Sequence edits in a nanobody designed against Hypoxic response protein 1

Target, Hypoxic response protein 1 from Planctomycetota (possibly a single domain): MSLVRDVLAGKGRNVATVPLGANALDAVQVMHDRRIGAVVVMDGEEIAGIFTERDVMNRIVFEGRDAADTPIRDVMTDKVAFVVPHTSLETCRTIMTRHKLRHLPVIEAGKLVGIISAGDILARELKDSEETIRYLHEYMHGGV

Starting nanobody: EVQLVESGGGLVQAGGSLRLSCVASGIPFIRLYMAWYRQPPGNERDWVATIRYSRTDYADSVKGRFTVSRDNAKNTLYLQMNSLEPEDTATYYCWDSFDEIWGQGTLVTVSS

A model of the two together, with the target as the first chain:
């Protein structure tokens, strides 16, 4: 029953972004400094795309590009799916699995308000499972 | 599996209006890029309009007459076509850049 907003509340962080005029190294620096796997690429107030660790591997390193000389628009993923705060984590997981995605930007009232990773979903589902196990253990043993 | 289904095509007199719909089936989510294309009889498929996150773009031939929009709750893309001309006669296609798929098309015929 957990929703996207439940994950965002637990994260407590702003979305990491870079402008469309950035190069790939600028985006990598942000990911490194904030210890995150993705940044959202912005064109003014528009979402232009997303740039991920997988893009670094596949489109920078594998293709032998120099990140500092590569415009982000050339290597970002512009096939972006969004979710909203009331989207269920089950729906997010299904989108990610079906489309082989690890990150989903979150929009509320026309604005980017967060990003959800596959890791975020896993962490929340693990927490929910631990709580269920504790409840069942207490119920089976008289609770007290 | 995602499918795109267009509807709303038909016969209309010049100067008239039509509203096309494109419903995306499958898991509901918001796609960054969707577009309308059209294929006049005997011609190639031409770009008509694109909708991104919050931005719309139009081919010069339809600017001011056509409006693209979407209803994210219904997973539906719309094309409102006003002031139709005989040159607008075509099969209209919806395109989803995320899945890289086309709909089946809906025929619009504009008579003089």
């Amino acid at each position: 029953m957990s929703l996207v907003r439940d994950v965002l509340a637990g994260k407590g962080r702003n979305v990491a972004t870079v402008p469309l005029g950035a190069n790939a190294l600028d985006a990598v620096q942000v990911m490194h400094d904030r210890r995150i796997g993705a940044v959202v690429v912005m064109d003014g107030e528009e979402i232009a795309g997303i740039f991920t660790e997988r893009d670094v591997m596949n489109r920078i390193v594998f293709e032998g590009r120099d990140a500092a000389d590569t415009p982000i628009r050339d290597v970002m993923t512009d096939k972006v799916a969004f979710v909203v705060p009331h989207t269920s984590l089950e729906t997010c997981r299904t989108i990610m699995t079906r489309h082989k995605l690890r990150h989903l930007p979150v929009i509320e009232a026309g604005k980017l308000v967060g990003i959800i990773s596959a890791g975020d979903i896993l962490a929340r589902e693990l927490k929910d499972s631990e709580e269920t196990i504790r409840y069942l253990h207490e119920y089976m043993h008289g609770g007290v | 599996e995602v499918q795109l289904v267009e509807s709303g095509g038909g016969l209309v007199q010049a100067g008239g209006s039509l509203r096309l719909s494109c419903v995306a089936s499958g898991i509901p989510f918001i796609r960054l890029y969707m577009a309308w294309y059209r294929q006049p009889p005997g011609n190639e498929r031409d770009w008509v309009a694109t909708i991104r996150y919050s931005r719309t773009d139009y081919a010069d031939s339809v600017k001011g007459r056509f409006t693209v929009s979407r209803d994210n709750a219904k997973n539906t893309l719309y094309l409102q076509m006003n002031s139709l001309e005989p040159e607008d006669t075509a099969t209209y296609y919806c395109w989803d850049s995320f899945d890289e798929i086309w709909g089946q098309g809906t025929l619009v015929t504009v008579s003089s």

All structures and outcomes here came from a computational model and may differ from real binding. Residues are numbered sequentially along each chain, not by an antibody scheme.

The site combined a loop stretch of the target (D78 to F82), a neighboring helical surface (T94, I95, R98 and H99) and strand residues including E46 and I47. The binder's CDR1 lay along the loop, pairing backbones with V80 and F82, and reached the helical surface. CDR2 met the strands, while CDR3 sat against K79, A81 and H99. Each variant was compared with the parent sequence, meaning the best design up to that point.

Variant 1. The edit F29Y added a hydroxyl to a CDR1 ring that rested on the target's A81, I95 and H99. Against the target, this form was predicted to perform far better than the starting design, and it became the parent sequence. Y29 kept A81 and I95 but left H99, while binder F98 gained contact with I95. The two rings may have settled more snugly on this nonpolar patch, although the contacts alone did not explain so large a gain.

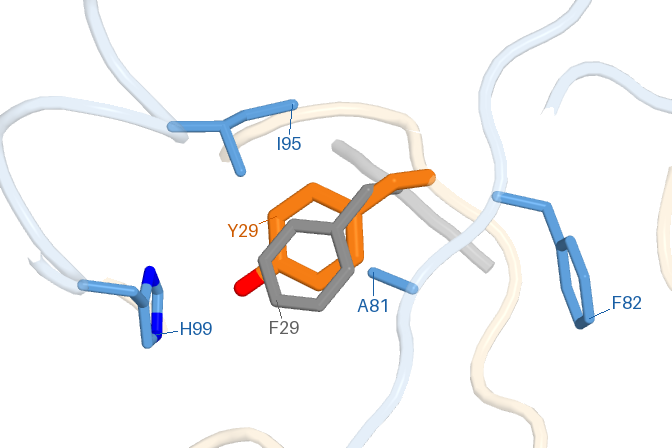
F29Y beside target A81, F82, I95 and H99, with the old side chain in gray, the new one in orange and target residues in blue. Dashes in these pictures mark polar contacts in a single prediction; some don't hold up in repeat predictions, and the text doesn't count them.

Variant 2. R55K exchanged one basic residue for another in CDR2, where R55 formed a salt bridge with target D43. Predicted binding held, and the parent sequence was retained. K55 made the same bridge, suggesting that either positive side chain could serve.

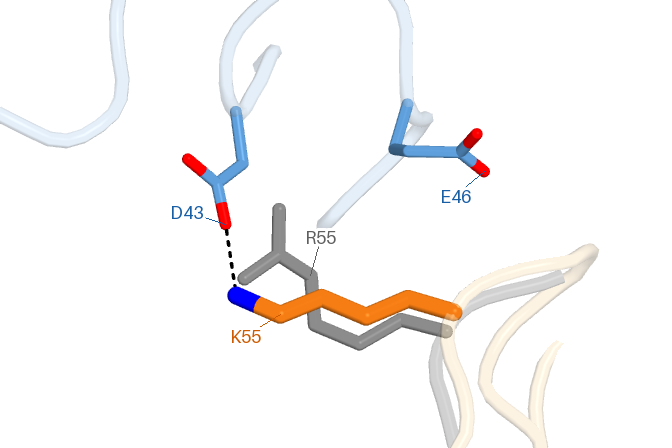
R55K with target D43 and E46.

Variant 3. L32V and Y33I in CDR1 were combined with S97T in CDR3. L32 lay against target I47, D78, V80 and F82 and paired backbones with V80, whereas Y33 only grazed D78, and S97 grazed D78 and K79. The computed verdict was strongly unfavorable, and the edits were dropped. The model found no reliable placement for the binder. All three new side chains branch close to the backbone and may have fitted poorly along the target loop, but their effects could not be separated.

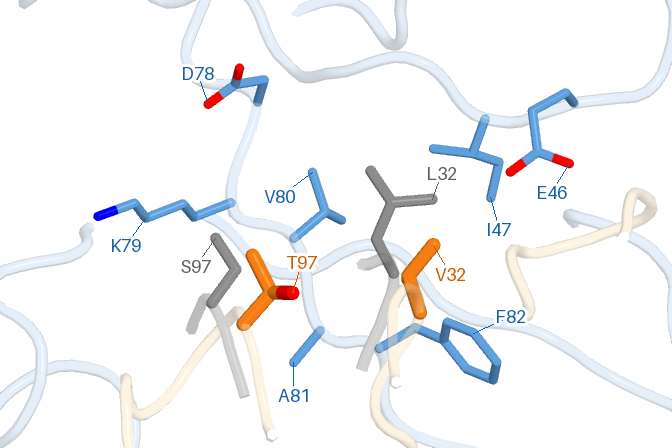
L32V and S97T near target I47 and the D78 to F82 stretch.

Variant 4. Y53F removed the hydroxyl from a CDR2 residue that touched target F82 and G110 and hydrogen-bonded to the G110 backbone. The swap was expected to leave an equally good binder, and it was not carried forward. F53 lost the hydrogen bond but added E46, I47 and I107 to its contacts, and binder E100 gained packing on K79. Broader ring contact may have offset the missing bond.

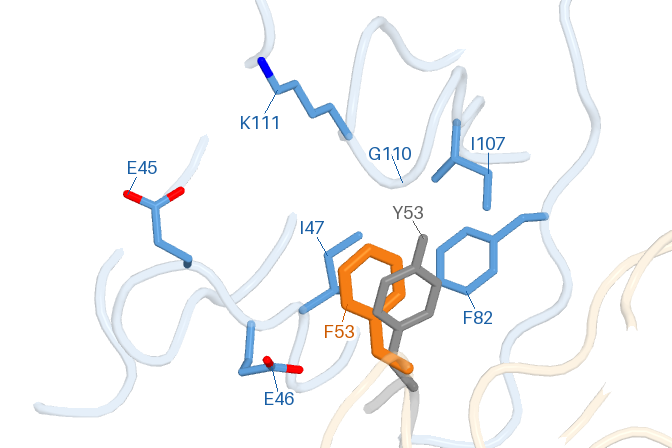
Y53F among target E46, I47, F82, I107 and G110.

Variant 5. S97V placed a branched, nonpolar side chain in CDR3, where serine lightly brushed target D78 and K79. This form was predicted to perform far worse than the parent sequence and was discarded. No dependable pose emerged. Valine offers nothing to those two charged residues, and its branching may have crowded the loop, so even a lightly engaged position appeared to be selective.

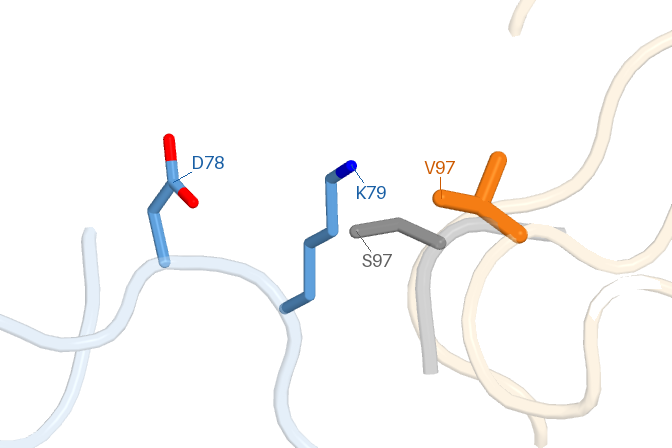
S97V next to target D78 and K79.

Variant 6. S54T added a methyl group to the CDR2 serine that hydrogen-bonded to target E46. Modelled binding was essentially unchanged, and the parent sequence stayed. T54 kept the bond, and the backbones of binder T54 and R55 also bonded to E46. Preserving a small hydroxyl partner for the carboxylate probably made the exchange neutral.

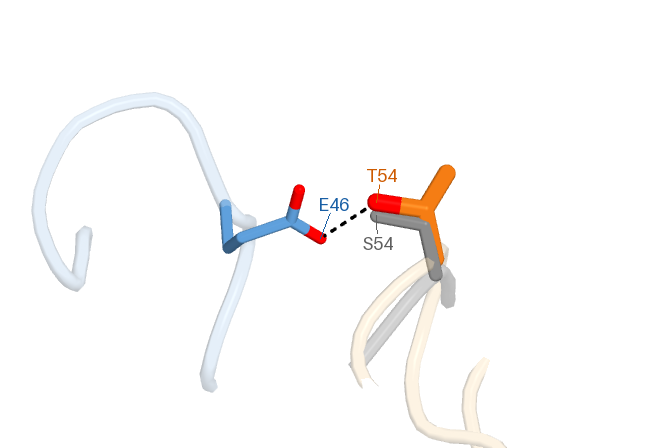
S54T with target E46.

Variant 7. R52W replaced a CDR2 arginine that touched target A48 and D78, hydrogen-bonding to the backbone of the first and forming a salt bridge with the second. The predicted verdict was heavily unfavorable, and the edit was rejected. The binder could not be placed with confidence. Tryptophan likely deprived D78 of a countercharge while forcing a rigid ring into space suited to a flexible chain.

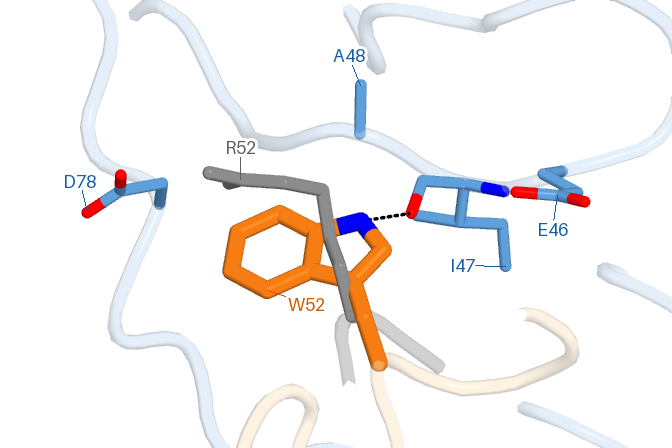
R52W near target E46, I47, A48 and D78.

Variant 8. L32W enlarged the CDR1 residue seated against target I47, D78, V80 and F82. The substitution was predicted to leave a much weaker binder and was not kept. W32 preserved those contacts and the V80 backbone bond and also reached A48, while binder E100 gained packing on K79. However, binder Y53 lost its hydrogen bond to G110. Variant 4 had tolerated that loss, so the contacts did not account for the decline; the double ring may simply have been too bulky.

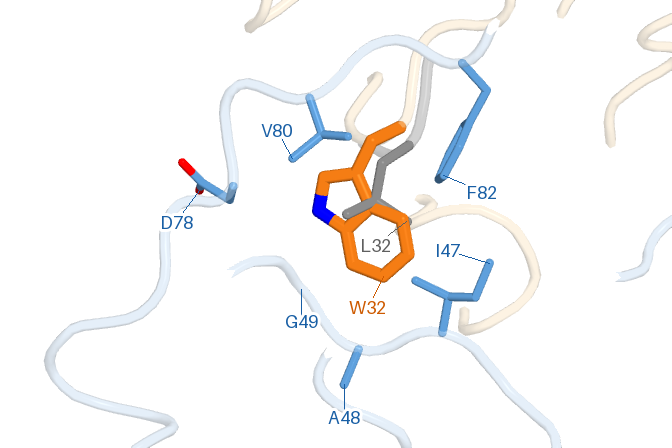
L32W against target I47, A48, D78, V80 and F82.

Variant 9. S54R put a long, positive side chain in place of the CDR2 serine bonded to target E46. Against the target, this form was computed to perform far below the parent sequence, which was retained. No reliable pose was obtained. Although its charge complemented E46, arginine was probably too long for a position so near the carboxylate.

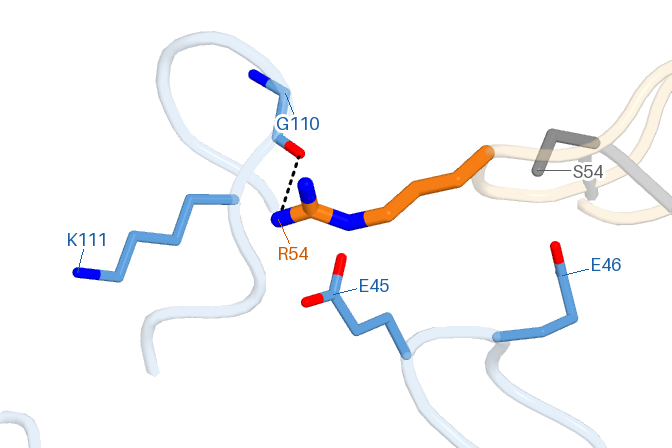
S54R near target E45, E46, G110 and K111.

Variant 10. L32F, R52K and S97K changed one residue in each CDR, all near target D78. L32 also touched I47, V80 and F82, R52 bridged to D78 and bonded to A48, and S97 skimmed D78 and K79. Predicted binding improved, and this variant became the parent sequence. F32 kept the leucine's contacts and added A48, while K52 retained only the salt bridge. K97 lay against D78 and K79 and formed its own bridge to D78. Binder Y33 and E100 gained packing on D78 and K79, respectively. A single ring filling the nonpolar patch and added positive charge around D78 were both plausible causes, but no edit was tested alone.

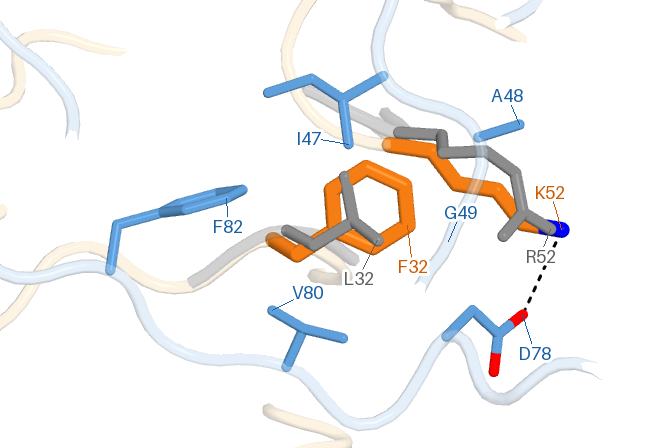
L32F and R52K with target I47, A48, D78, V80 and F82.

Variant 11. I27G removed a CDR1 side chain that rested on I95 of the target's helical surface. The modelled verdict was favorable, and the edit entered the parent sequence. G27 made no lasting contact, but neighboring binder P28 now lay against target T91. Glycine's flexibility may have let the loop settle more comfortably, while Y29 and F98 still covered I95.

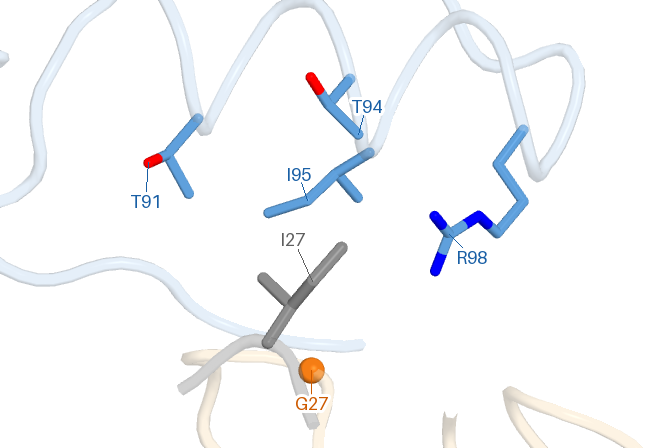
I27G beside target T91, T94, I95 and R98.

Variant 12. R31I, S54N and F98T were made together. R31 in CDR1 grazed target V80, S54 in CDR2 bonded to E46, and F98 in CDR3 spanned K79, V80, A81, I95, H99 and L101. Swapping in all three was expected to weaken binding greatly, and none was kept. The pose shifted, leaving I31 without steady contact, N54 without the E46 bond, and T98 touching only A81 and H99. Binder Y29 left A81 and I95, and binder I30 lost its backbone bond with F82. Losing either the large ring or the serine hydroxyl could have contributed.

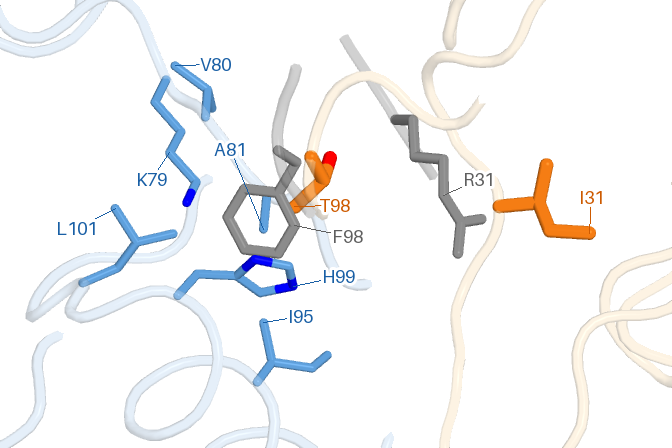
F98T and R31I near target K79, V80, A81, I95, H99 and L101.

Variant 13. F98L exchanged that same CDR3 ring, which covered the patch from target K79 to L101, for a smaller aliphatic group. This form was predicted to perform far worse than the parent sequence and was set aside. L98 still touched K79, A81 and H99, with a backbone bond to H99, but no longer reached V80, I95 or L101. Binder Y29 lost A81, and K97 and E100 lost packing on K79. Nonpolar character alone appeared insufficient without the breadth of the ring.

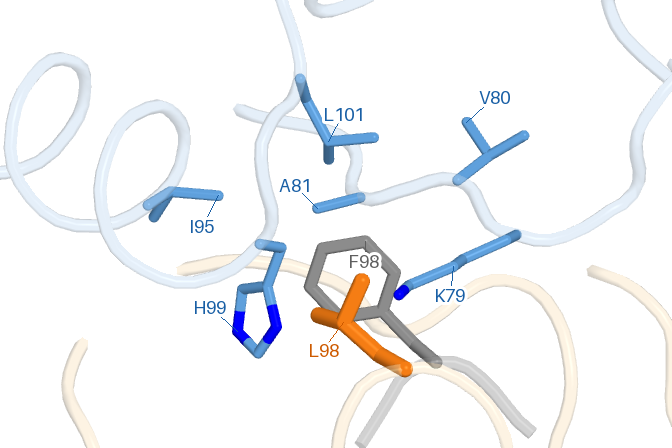
F98L with target K79, V80, A81, I95, H99 and L101.

Variant 14. S54G deleted the CDR2 side chain that hydrogen-bonded to target E46. Computed binding worsened sharply, and the parent sequence stood. The model settled on no trustworthy pose. Taken with the threonine and arginine results, this suggested that a small hydroxyl anchored CDR2, although glycine may also have loosened the loop.

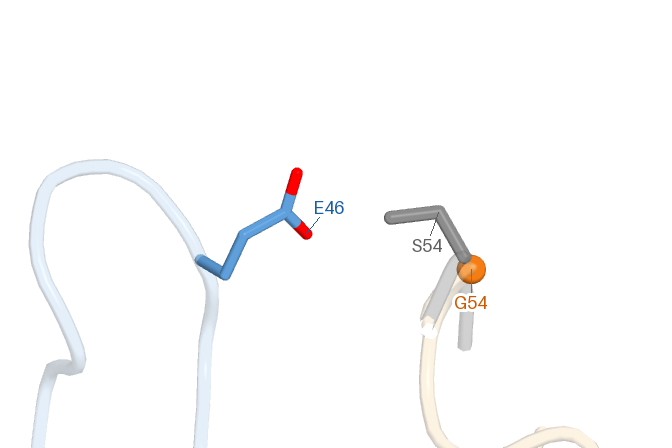
S54G beside target E46, with the variant laid onto the earlier design's pose.

Variant 15. Y29I replaced the CDR1 ring on target A81 and I95 with a branched aliphatic chain. The predicted verdict was strongly unfavorable, so tyrosine was kept. I29 touched the same residues, but binder F32 lost I47, A48 and D78, and new contacts with V84 and E46 evidently did not compensate. The tyrosine may have helped position the rest of CDR1.

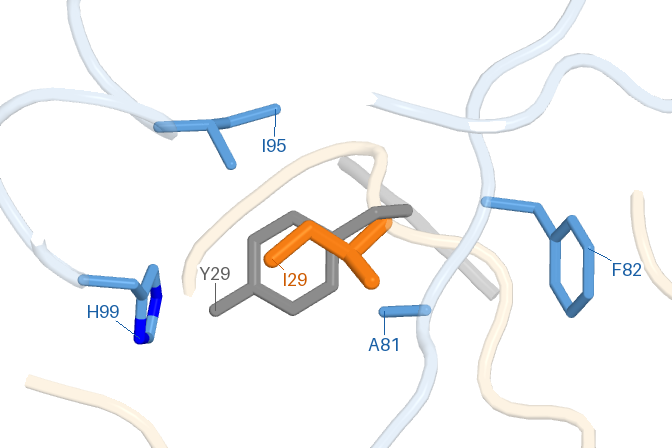
Y29I with target A81, F82, I95 and H99.

Variant 16. Y29G in CDR1 was combined with Y53R and S54G in CDR2. Y29 rested on target A81 and I95, Y53 on F82 and G110, and S54 bonded to E46. These swaps were predicted to leave a far weaker binder and were dropped. No credible pose remained. S54G had done as much alone, so the cost of removing the two rings could not be judged.

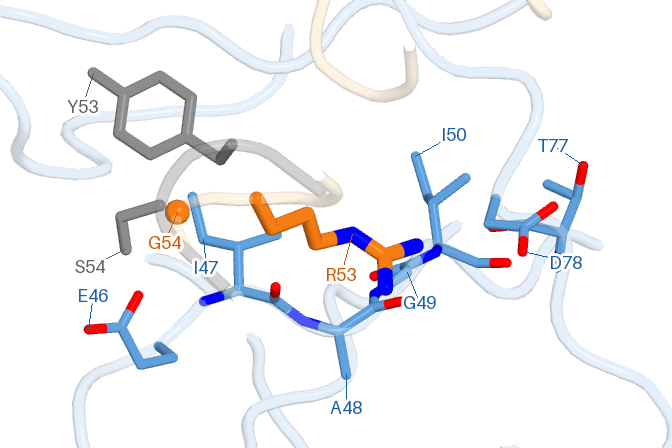
Y53R and S54G near target E46, I47, A48 and D78, with the variant laid onto the earlier design's pose.

Variant 17. G27I and F32N in CDR1 were combined with K97G in CDR3. G27 had no steady partner, F32 covered target I47, A48, D78, V80 and F82, and K97 touched K79 and bridged to D78. The modelled complex fared far worse than that of the parent sequence, which was retained. The pose shifted, and I27 regained I95 while binder P28 lost T91. N32 hydrogen-bonded to the D78 and V80 backbones but left I47 and A48, and G97 merely brushed K79. Lost ring packing, the missing salt bridge and the reversal of I27G may each have contributed.

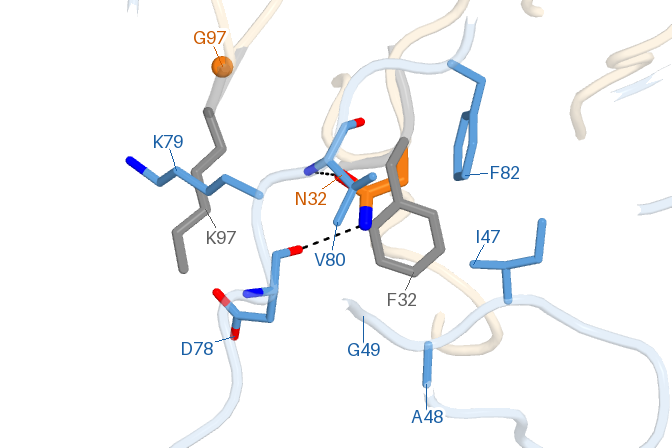
F32N and K97G near target I47, A48, D78, K79, V80 and F82.

The best design was variant 11, carrying I27G, F29Y, L32F, R52K and S97K. It was predicted to bind far better than the starting nanobody, with a confidently modelled interface.

Final sequence: EVQLVESGGGLVQAGGSLRLSCVASGGPYIRFYMAWYRQPPGNERDWVATIKYSRTDYADSVKGRFTVSRDNAKNTLYLQMNSLEPEDTATYYCWDKFDEIWGQGTLVTVSS

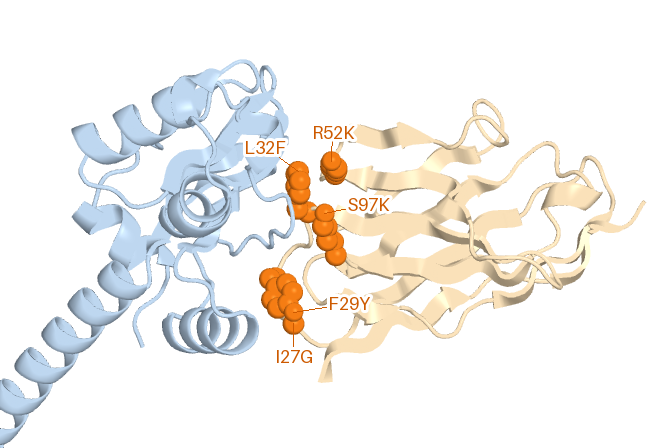
The final complex, with the target in pale blue, the binder in pale orange and side chains that differ from the start as orange spheres.

For this target, the predictions favored a CDR1 that paired backbones with target V80 and F82 through binder positions 32 and 30, flanked by aromatic packing. Tyrosine at binder position 29 and phenylalanine at 98 covered the target's A81 and I95 patch. Phenylalanine at 32, tested only in combination, covered I47, A48, V80 and F82. Either tyrosine or phenylalanine served at 53, and glycine was preferred to isoleucine at 27.

Around this core, the predictions favored matched polar partners: lysines at binder positions 52 and 97 for target D78, serine or threonine at 54 for E46, and arginine or lysine at 55 for D43. Binder D99 and E100 also met H99 and K79, but were never varied. The predictions argued against smaller aliphatic residues at 29 or 98, tryptophan at 32 or 52, valine at 97, and glycine or arginine at 54.